# Fitting a nanobody to the RBCK1 ubiquitin-like domain

How do you cover a greasy patch while satisfying the charges beside it? That is the problem posed by this site on the ubiquitin-like domain of zebrafish RanBP-type and C3HC4-type zinc finger-containing protein 1 (RBCK1), where hydrophobic side chains sit near both acidic and basic ones. Every structure and binding verdict here comes from computation, not measurement.

Target sequence: LAVVVEDASSSCCVSVKVFPHSTIGALKQQVFSDYGFHPRVQRWVIGQSLCSDHRSLASYGVQRDGDTAFLYLISAR

Starting nanobody: DVQLQASGGGSVQAGGSLRLSCVASQNISNILILGWYRQVPGSQRERVALILGGETDLAGSVEGRFTISRDNAKNSIYLQMNNLKPEDSAVYYCRALGSREYWGQGTQVTVSS

Computed backbone of the complex, before any changes:
């Protein structure tokens, strides 16, 4: 899964290994573990959908390879 | 295709206010991500303000001073900028991300001390 990550001052593209059956919540935990971004500041966008934690990546149309997702990092407050 | 036209920039003294407008050529009520970004020559473009679904987020350097909003009836996005500082001087770009990414042409904001 290609992930375009954007925070307030930068953007970059990273590759994240995913399983289509995994939920967005699990993805948030994986990203927290691998990159340190707390799930609270993560906002996932796939296609034109703001993703819900309980839904699977497959429900947003994600396959193992070649798909792109967007991760917006918002302010913690 | 969505075309975005930014306006409202100009020169102001520090402490002043400006309101930027960005008018879309099509209905924006279904656009998930709307934002304002700024760029100073020689630097990367920075995210200033974001509307993401029903949630808004402001960069820390402008929080309390800037407000992002949209008016779906006018297909417009606004950035209200209060208490402007010289470091806010930049070209400001509006962005819409729907099925494709669209950027406005930019509007210059210059804040003199």

Numbering is sequential along each chain, not an antibody scheme. In the starting model, binder L32, I33 and L52 cover target V45, L50 and Y72. Binder R47 and R95 pair with target E6, and binder E55 with target R43. Each mutant is compared with the template, meaning the best design so far.

## 1. Binder position 54

G to D at position 54 is probably a neutral change, going by the prediction. Neither side chain makes steady contact with the target from this CDR2 position, so the new carboxylate has no evident partner. The template keeps G54.

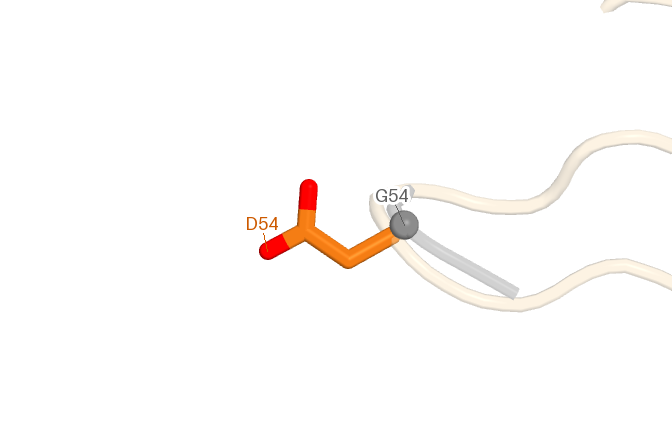
G to D at position 54, with no target residue near enough to draw; close-ups show old side chains in gray, new ones in orange and target residues in blue. These views use one predicted model apiece and draw its polar contacts as dashes; some don't hold up in repeat predictions, and the text doesn't count them.

## 2. Binder position 97

For this binder, L to I at position 97 is predicted to help binding. Both isomers only graze target Y72 from CDR3, so the contacts don't explain the gain. I97 joins the template.

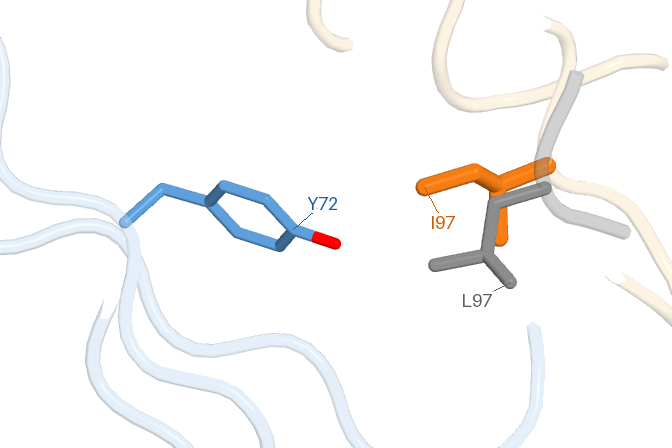
L to I at position 97, with target Y72.

## 3. Binder positions 32, 33 and 50

With L to I at position 32, I to K at 33 and L to E at 50, predicted recognition of the target is far poorer, and no reliable pose emerges. In the template, binder L32 rests on target V45, binder I33 rests on target Y72, and binder L50 brushes that same ring. Putting two charges against a hydrophobic surface is plausibly costly, though no substitution can be singled out.

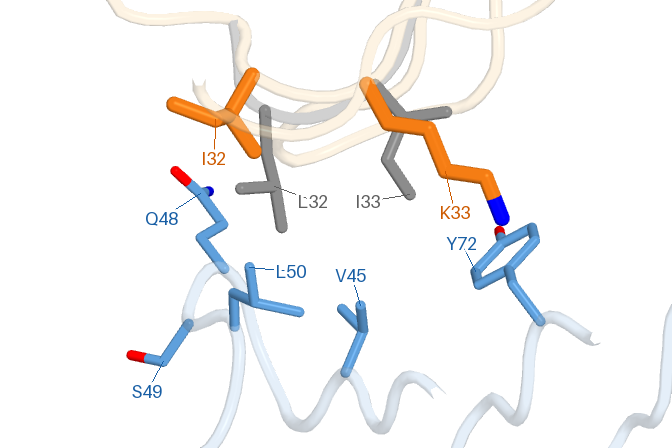
L to I at position 32 and I to K at 33, overlaid on the template's pose near target V45, L50 and Y72.

## 4. Binder position 95

What R to P at position 95 does, basically, is sharply reduce predicted binding. The CDR3 salt bridge to target E6 disappears, and proline makes no steady contact. Packing also shifts: binder I33 replaces L32 on target V45, and binder I97 settles on target Y72. Besides removing the charge, proline may distort the backbone.

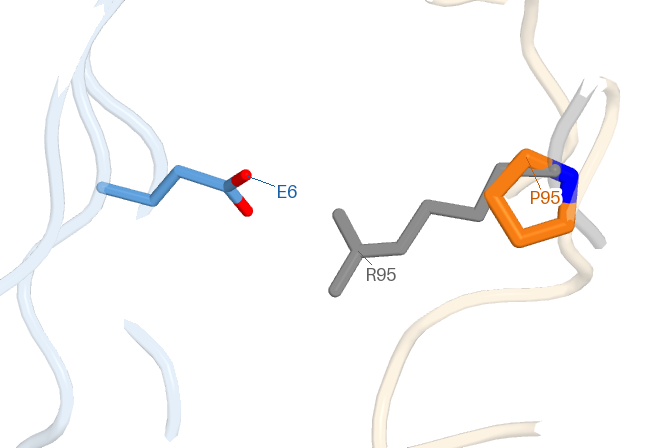
R to P at position 95, with target E6.

## 5. Binder position 32

L to V at position 32 comes out as probably neutral in the model. The shorter CDR1 side chain packs on target L50 instead of V45, and binder L52 loses its contact with target L50. Meanwhile, binder I33 picks up target V45 and binder I97 picks up target Y72, so the neighbors seem to compensate. L32 stays.

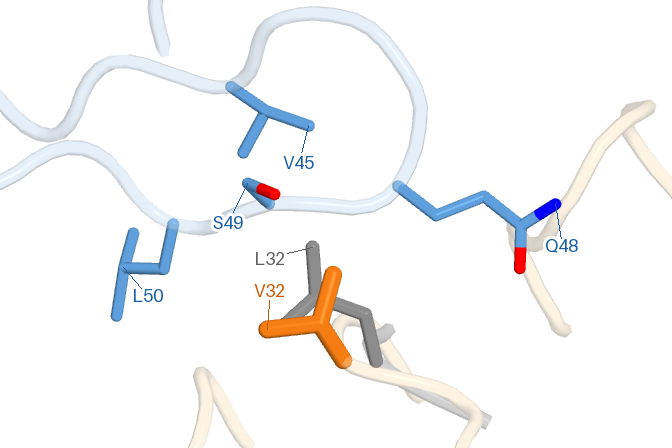
L to V at position 32, with target V45, Q48, S49 and L50.

## 6. Binder positions 52, 55 and 57

For this binder, combining L to Y at position 52, E to L at 55 and D to Y at 57 is predicted to hinder binding severely. No dependable pose is found. In the template's CDR2, L52 packs against target R43, L50 and Y72, E55 pairs with target R43, and D57 hydrogen bonds to target S75. Lost charges or added bulk could each be responsible.

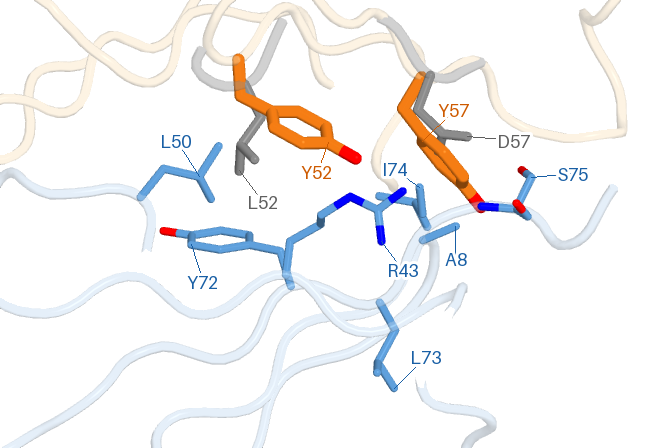
L to Y at position 52 and D to Y at 57, overlaid on the template's pose near target R43, Y72, I74 and S75.

## 7. Binder position 57

In the mutant with D to G at position 57, computed recognition is far poorer, with no trustworthy pose. The aspartate lies against target I74 and S75 and hydrogen bonds to both the backbone and side chain of S75. Glycine has no side chain to do this, and may also loosen the loop.

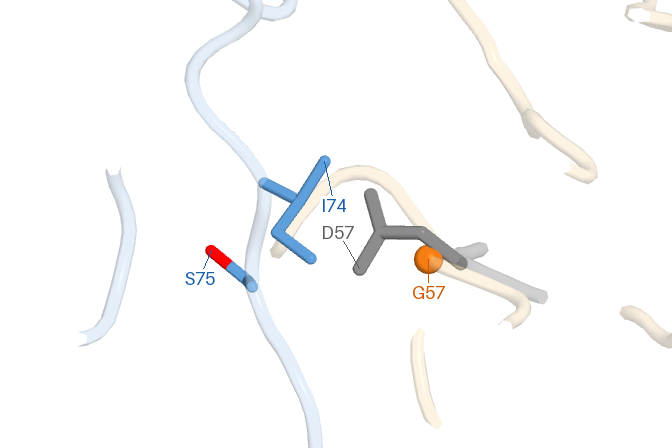
D to G at position 57, with target I74 and S75.

## 8. Binder position 57

What D to W at position 57 does is cut predicted binding drastically, again leaving the pose uncertain. Tryptophan offers plenty of surface for target I74 but cannot mimic a carboxylate at target S75. Since both tiny and huge replacements fare badly, the aspartate's hydrogen bonds probably matter.

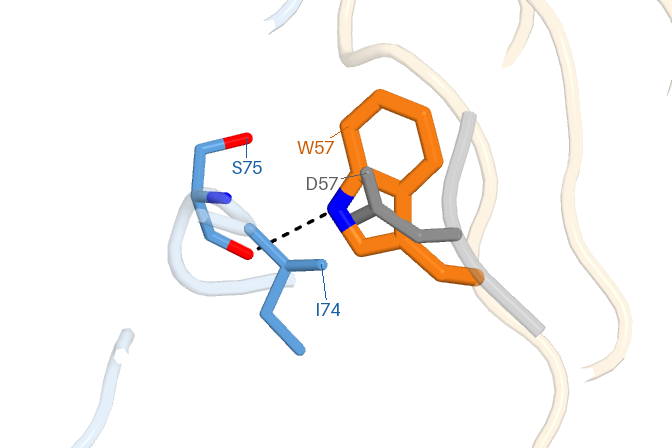
D to W at position 57, with target I74 and S75.

## 9. Binder position 52

L to N at position 52 probably makes a much worse binder, says the model, which cannot place it with confidence. Leucine fits against target L50, Y72 and R43. Asparagine is similar in size, but its amide would likely shed water there without finding good hydrogen-bond partners.

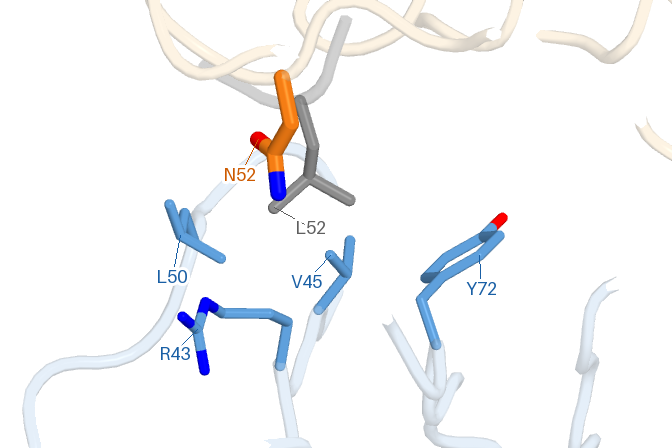
L to N at position 52, overlaid on the template's pose near target R43, V45, L50 and Y72.

## 10. Binder position 55

For this binder, E to K at position 55 is expected to hinder binding badly, and no convincing pose remains. Glutamate forms a salt bridge with target R43, so reversing the charge presumably turns attraction into repulsion.

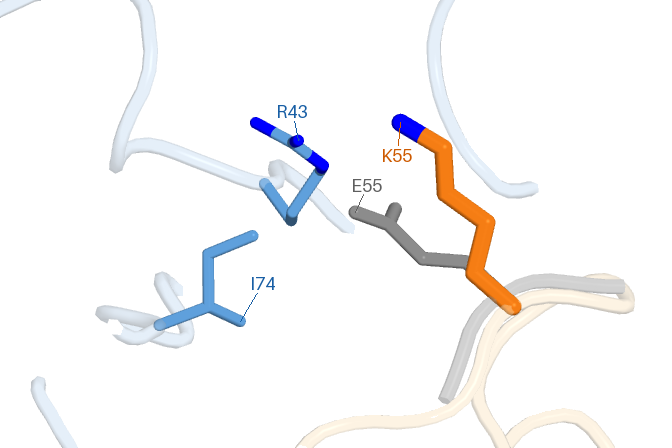
E to K at position 55, overlaid on the template's pose near target R43 and I74.

## 11. Binder position 97

In the mutant with I to K at position 97, predicted recognition is better. Isoleucine only skims target Y72, whereas lysine packs against target F70. Its longer chain can plausibly lie along that ring while keeping the charged tip in water. K97 joins the template.

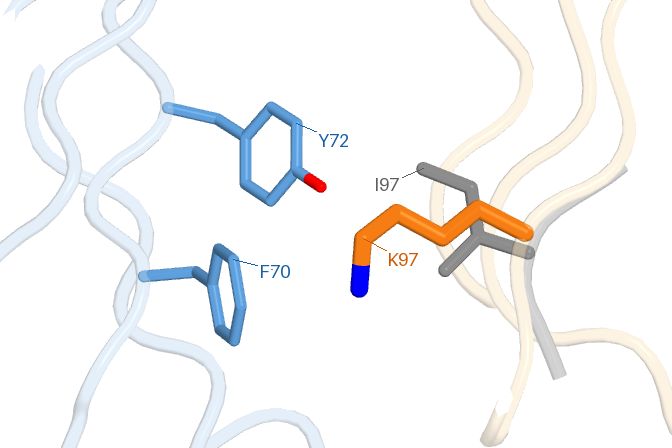
I to K at position 97, with target F70 and Y72.

## 12. Binder position 95

What R to N at position 95 does, basically, is reduce predicted binding. Short, neutral asparagine loses the salt bridge to target E6, and binder K97 also comes off target F70. With both proline and asparagine falling short, arginine's reach and charge look valuable.

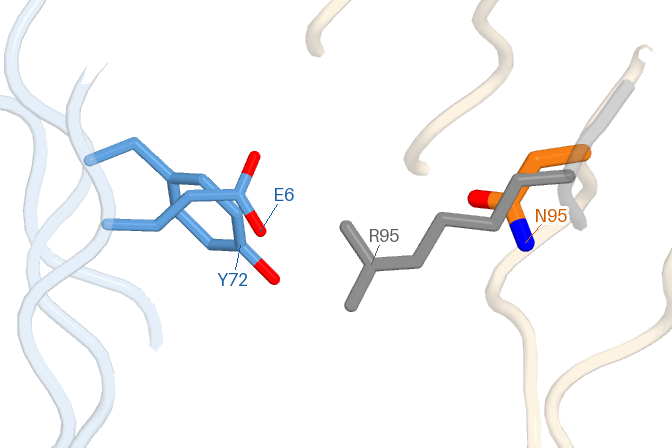
R to N at position 95, with target E6 and Y72.

## 13. Binder position 57

D to S at position 57 is probably a worse binder by prediction. Serine still touches target I74 but loses the packing and hydrogen bonds to target S75. A small polar residue apparently preserves the pose, unlike glycine or tryptophan, without doing the aspartate's whole job.

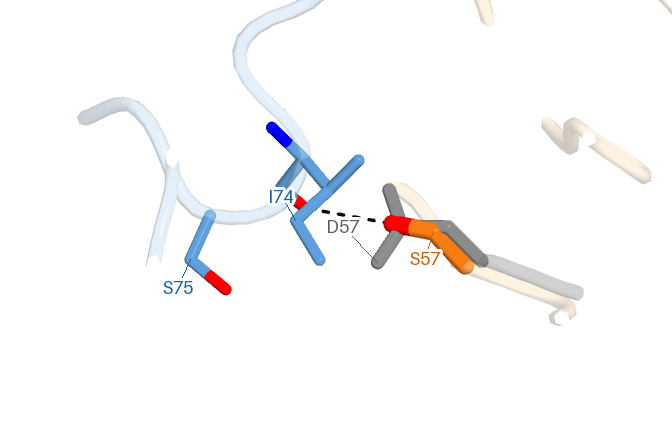
D to S at position 57, with target I74 and S75.

## 14. Binder positions 52, 57 and 58

For this binder, L to R at position 52, D to Y at 57 and L to F at 58 together hinder predicted binding greatly, leaving no reliable pose. Arginine would bring positive charge beside target R43, and tyrosine removes the carboxylate that engages target S75. Binder L58 bonds to S75 through its backbone, which phenylalanine could in principle retain. The individual effects can't be separated.

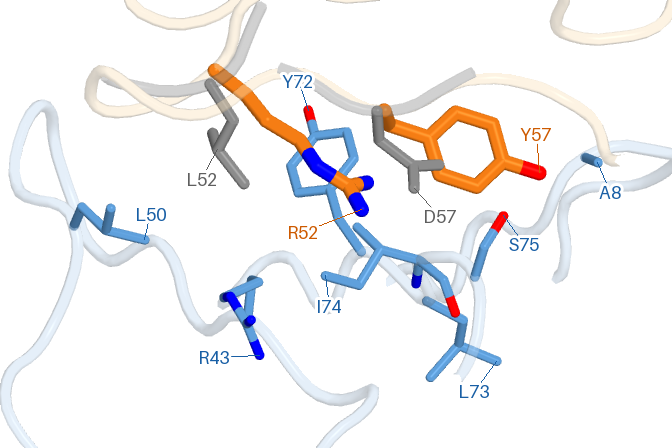
L to R at position 52 and D to Y at 57, overlaid on the template's pose near target R43, L50, Y72 and S75.

## 15. Binder position 97

In the mutant with K to P at position 97, modelled recognition is poorer. Proline packs on target Y72 instead of F70. Binder L50 also gains contact with target Y72, and binder I33 replaces L32 on target V45. The new packing apparently can't offset losing F70 or constraining CDR3.

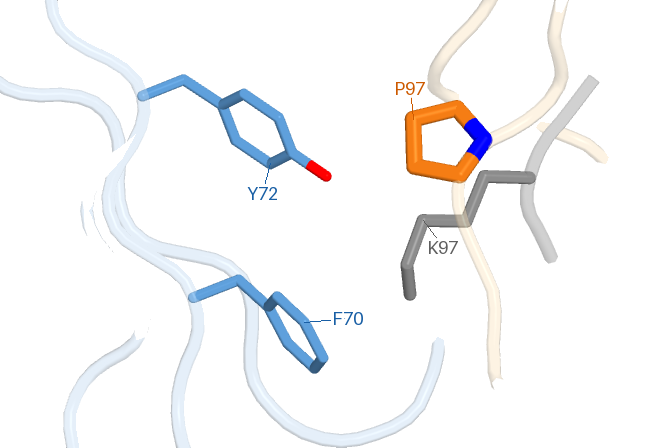
K to P at position 97, with target F70 and Y72.

## 16. Binder positions 52, 100 and 101

What L to I at position 52, R to G at 100 and E to D at 101 jointly do is boost predicted binding. Isoleucine keeps leucine's contacts with target R43, L50 and Y72, and neither CDR3 position touches the target steadily, before or after. The contacts don't reveal which substitution helps, and all three join the template.

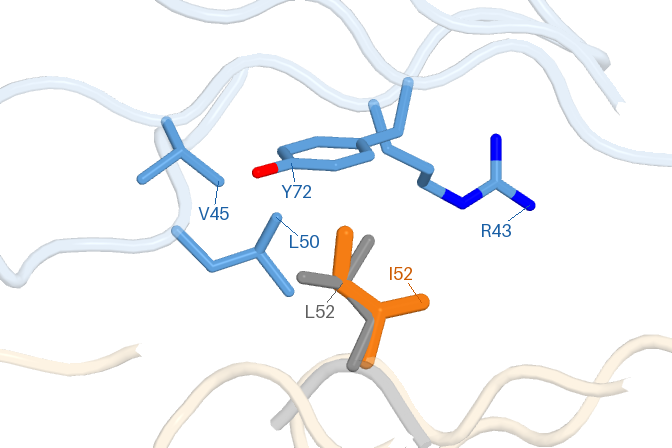
L to I at position 52, with target R43, V45, L50 and Y72.

## 17. Binder positions 52, 97 and 100

I to L at position 52, K to L at 97 and G to R at 100 probably give a far worse binder, according to the model. Binder L52 keeps target R43 and L50 but loses Y72. Binder L97 gives up target F70 and merely grazes Y72, while binder R100 finds no steady partner. Thinner packing on both rings may explain the drop, though the blame can't be divided.

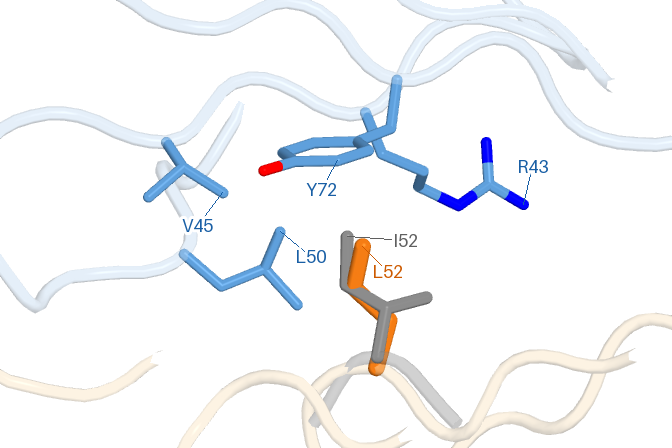
I to L at position 52, with target R43, V45, L50 and Y72.

## What this target wants

The best design is mutant 16, carrying I52, K97, G100 and D101. It is predicted to bind far better than the starting nanobody, with moderate confidence in the modelled interface.

Final sequence: DVQLQASGGGSVQAGGSLRLSCVASQNISNILILGWYRQVPGSQRERVALIIGGETDLAGSVEGRFTISRDNAKNSIYLQMNNLKPEDSAVYYCRAKGSGDYWGQGTQVTVSS

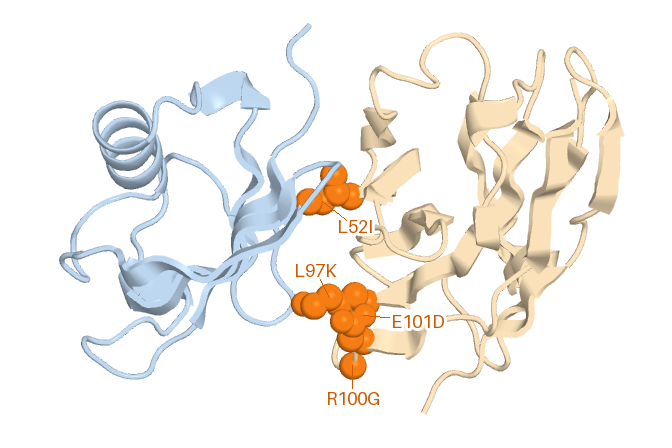
The final complex, with the target in pale blue, the binder in pale orange and side chains that differ from the start as orange spheres.

The predictions favor a hydrophobic center, with binder L32, I33 and I52 covering target V45, L50 and Y72. Valine is tolerated at 32, and both leucine and isoleucine fit at 52. Lysine, which reaches target F70, is the best residue tried at 97.

Around that center, they favor matched polar partners: binder R95 for target E6, binder E55 for target R43, and binder D57 for target S75. Binder Y37 and R47 also engage target E6, and the backbone of binder L58 bonds to target S75, although those contacts are never tested alone.

Going by these models, avoid a polar residue like asparagine at binder position 52, positive charge at 55, proline at 97, and replacing either D57 or R95.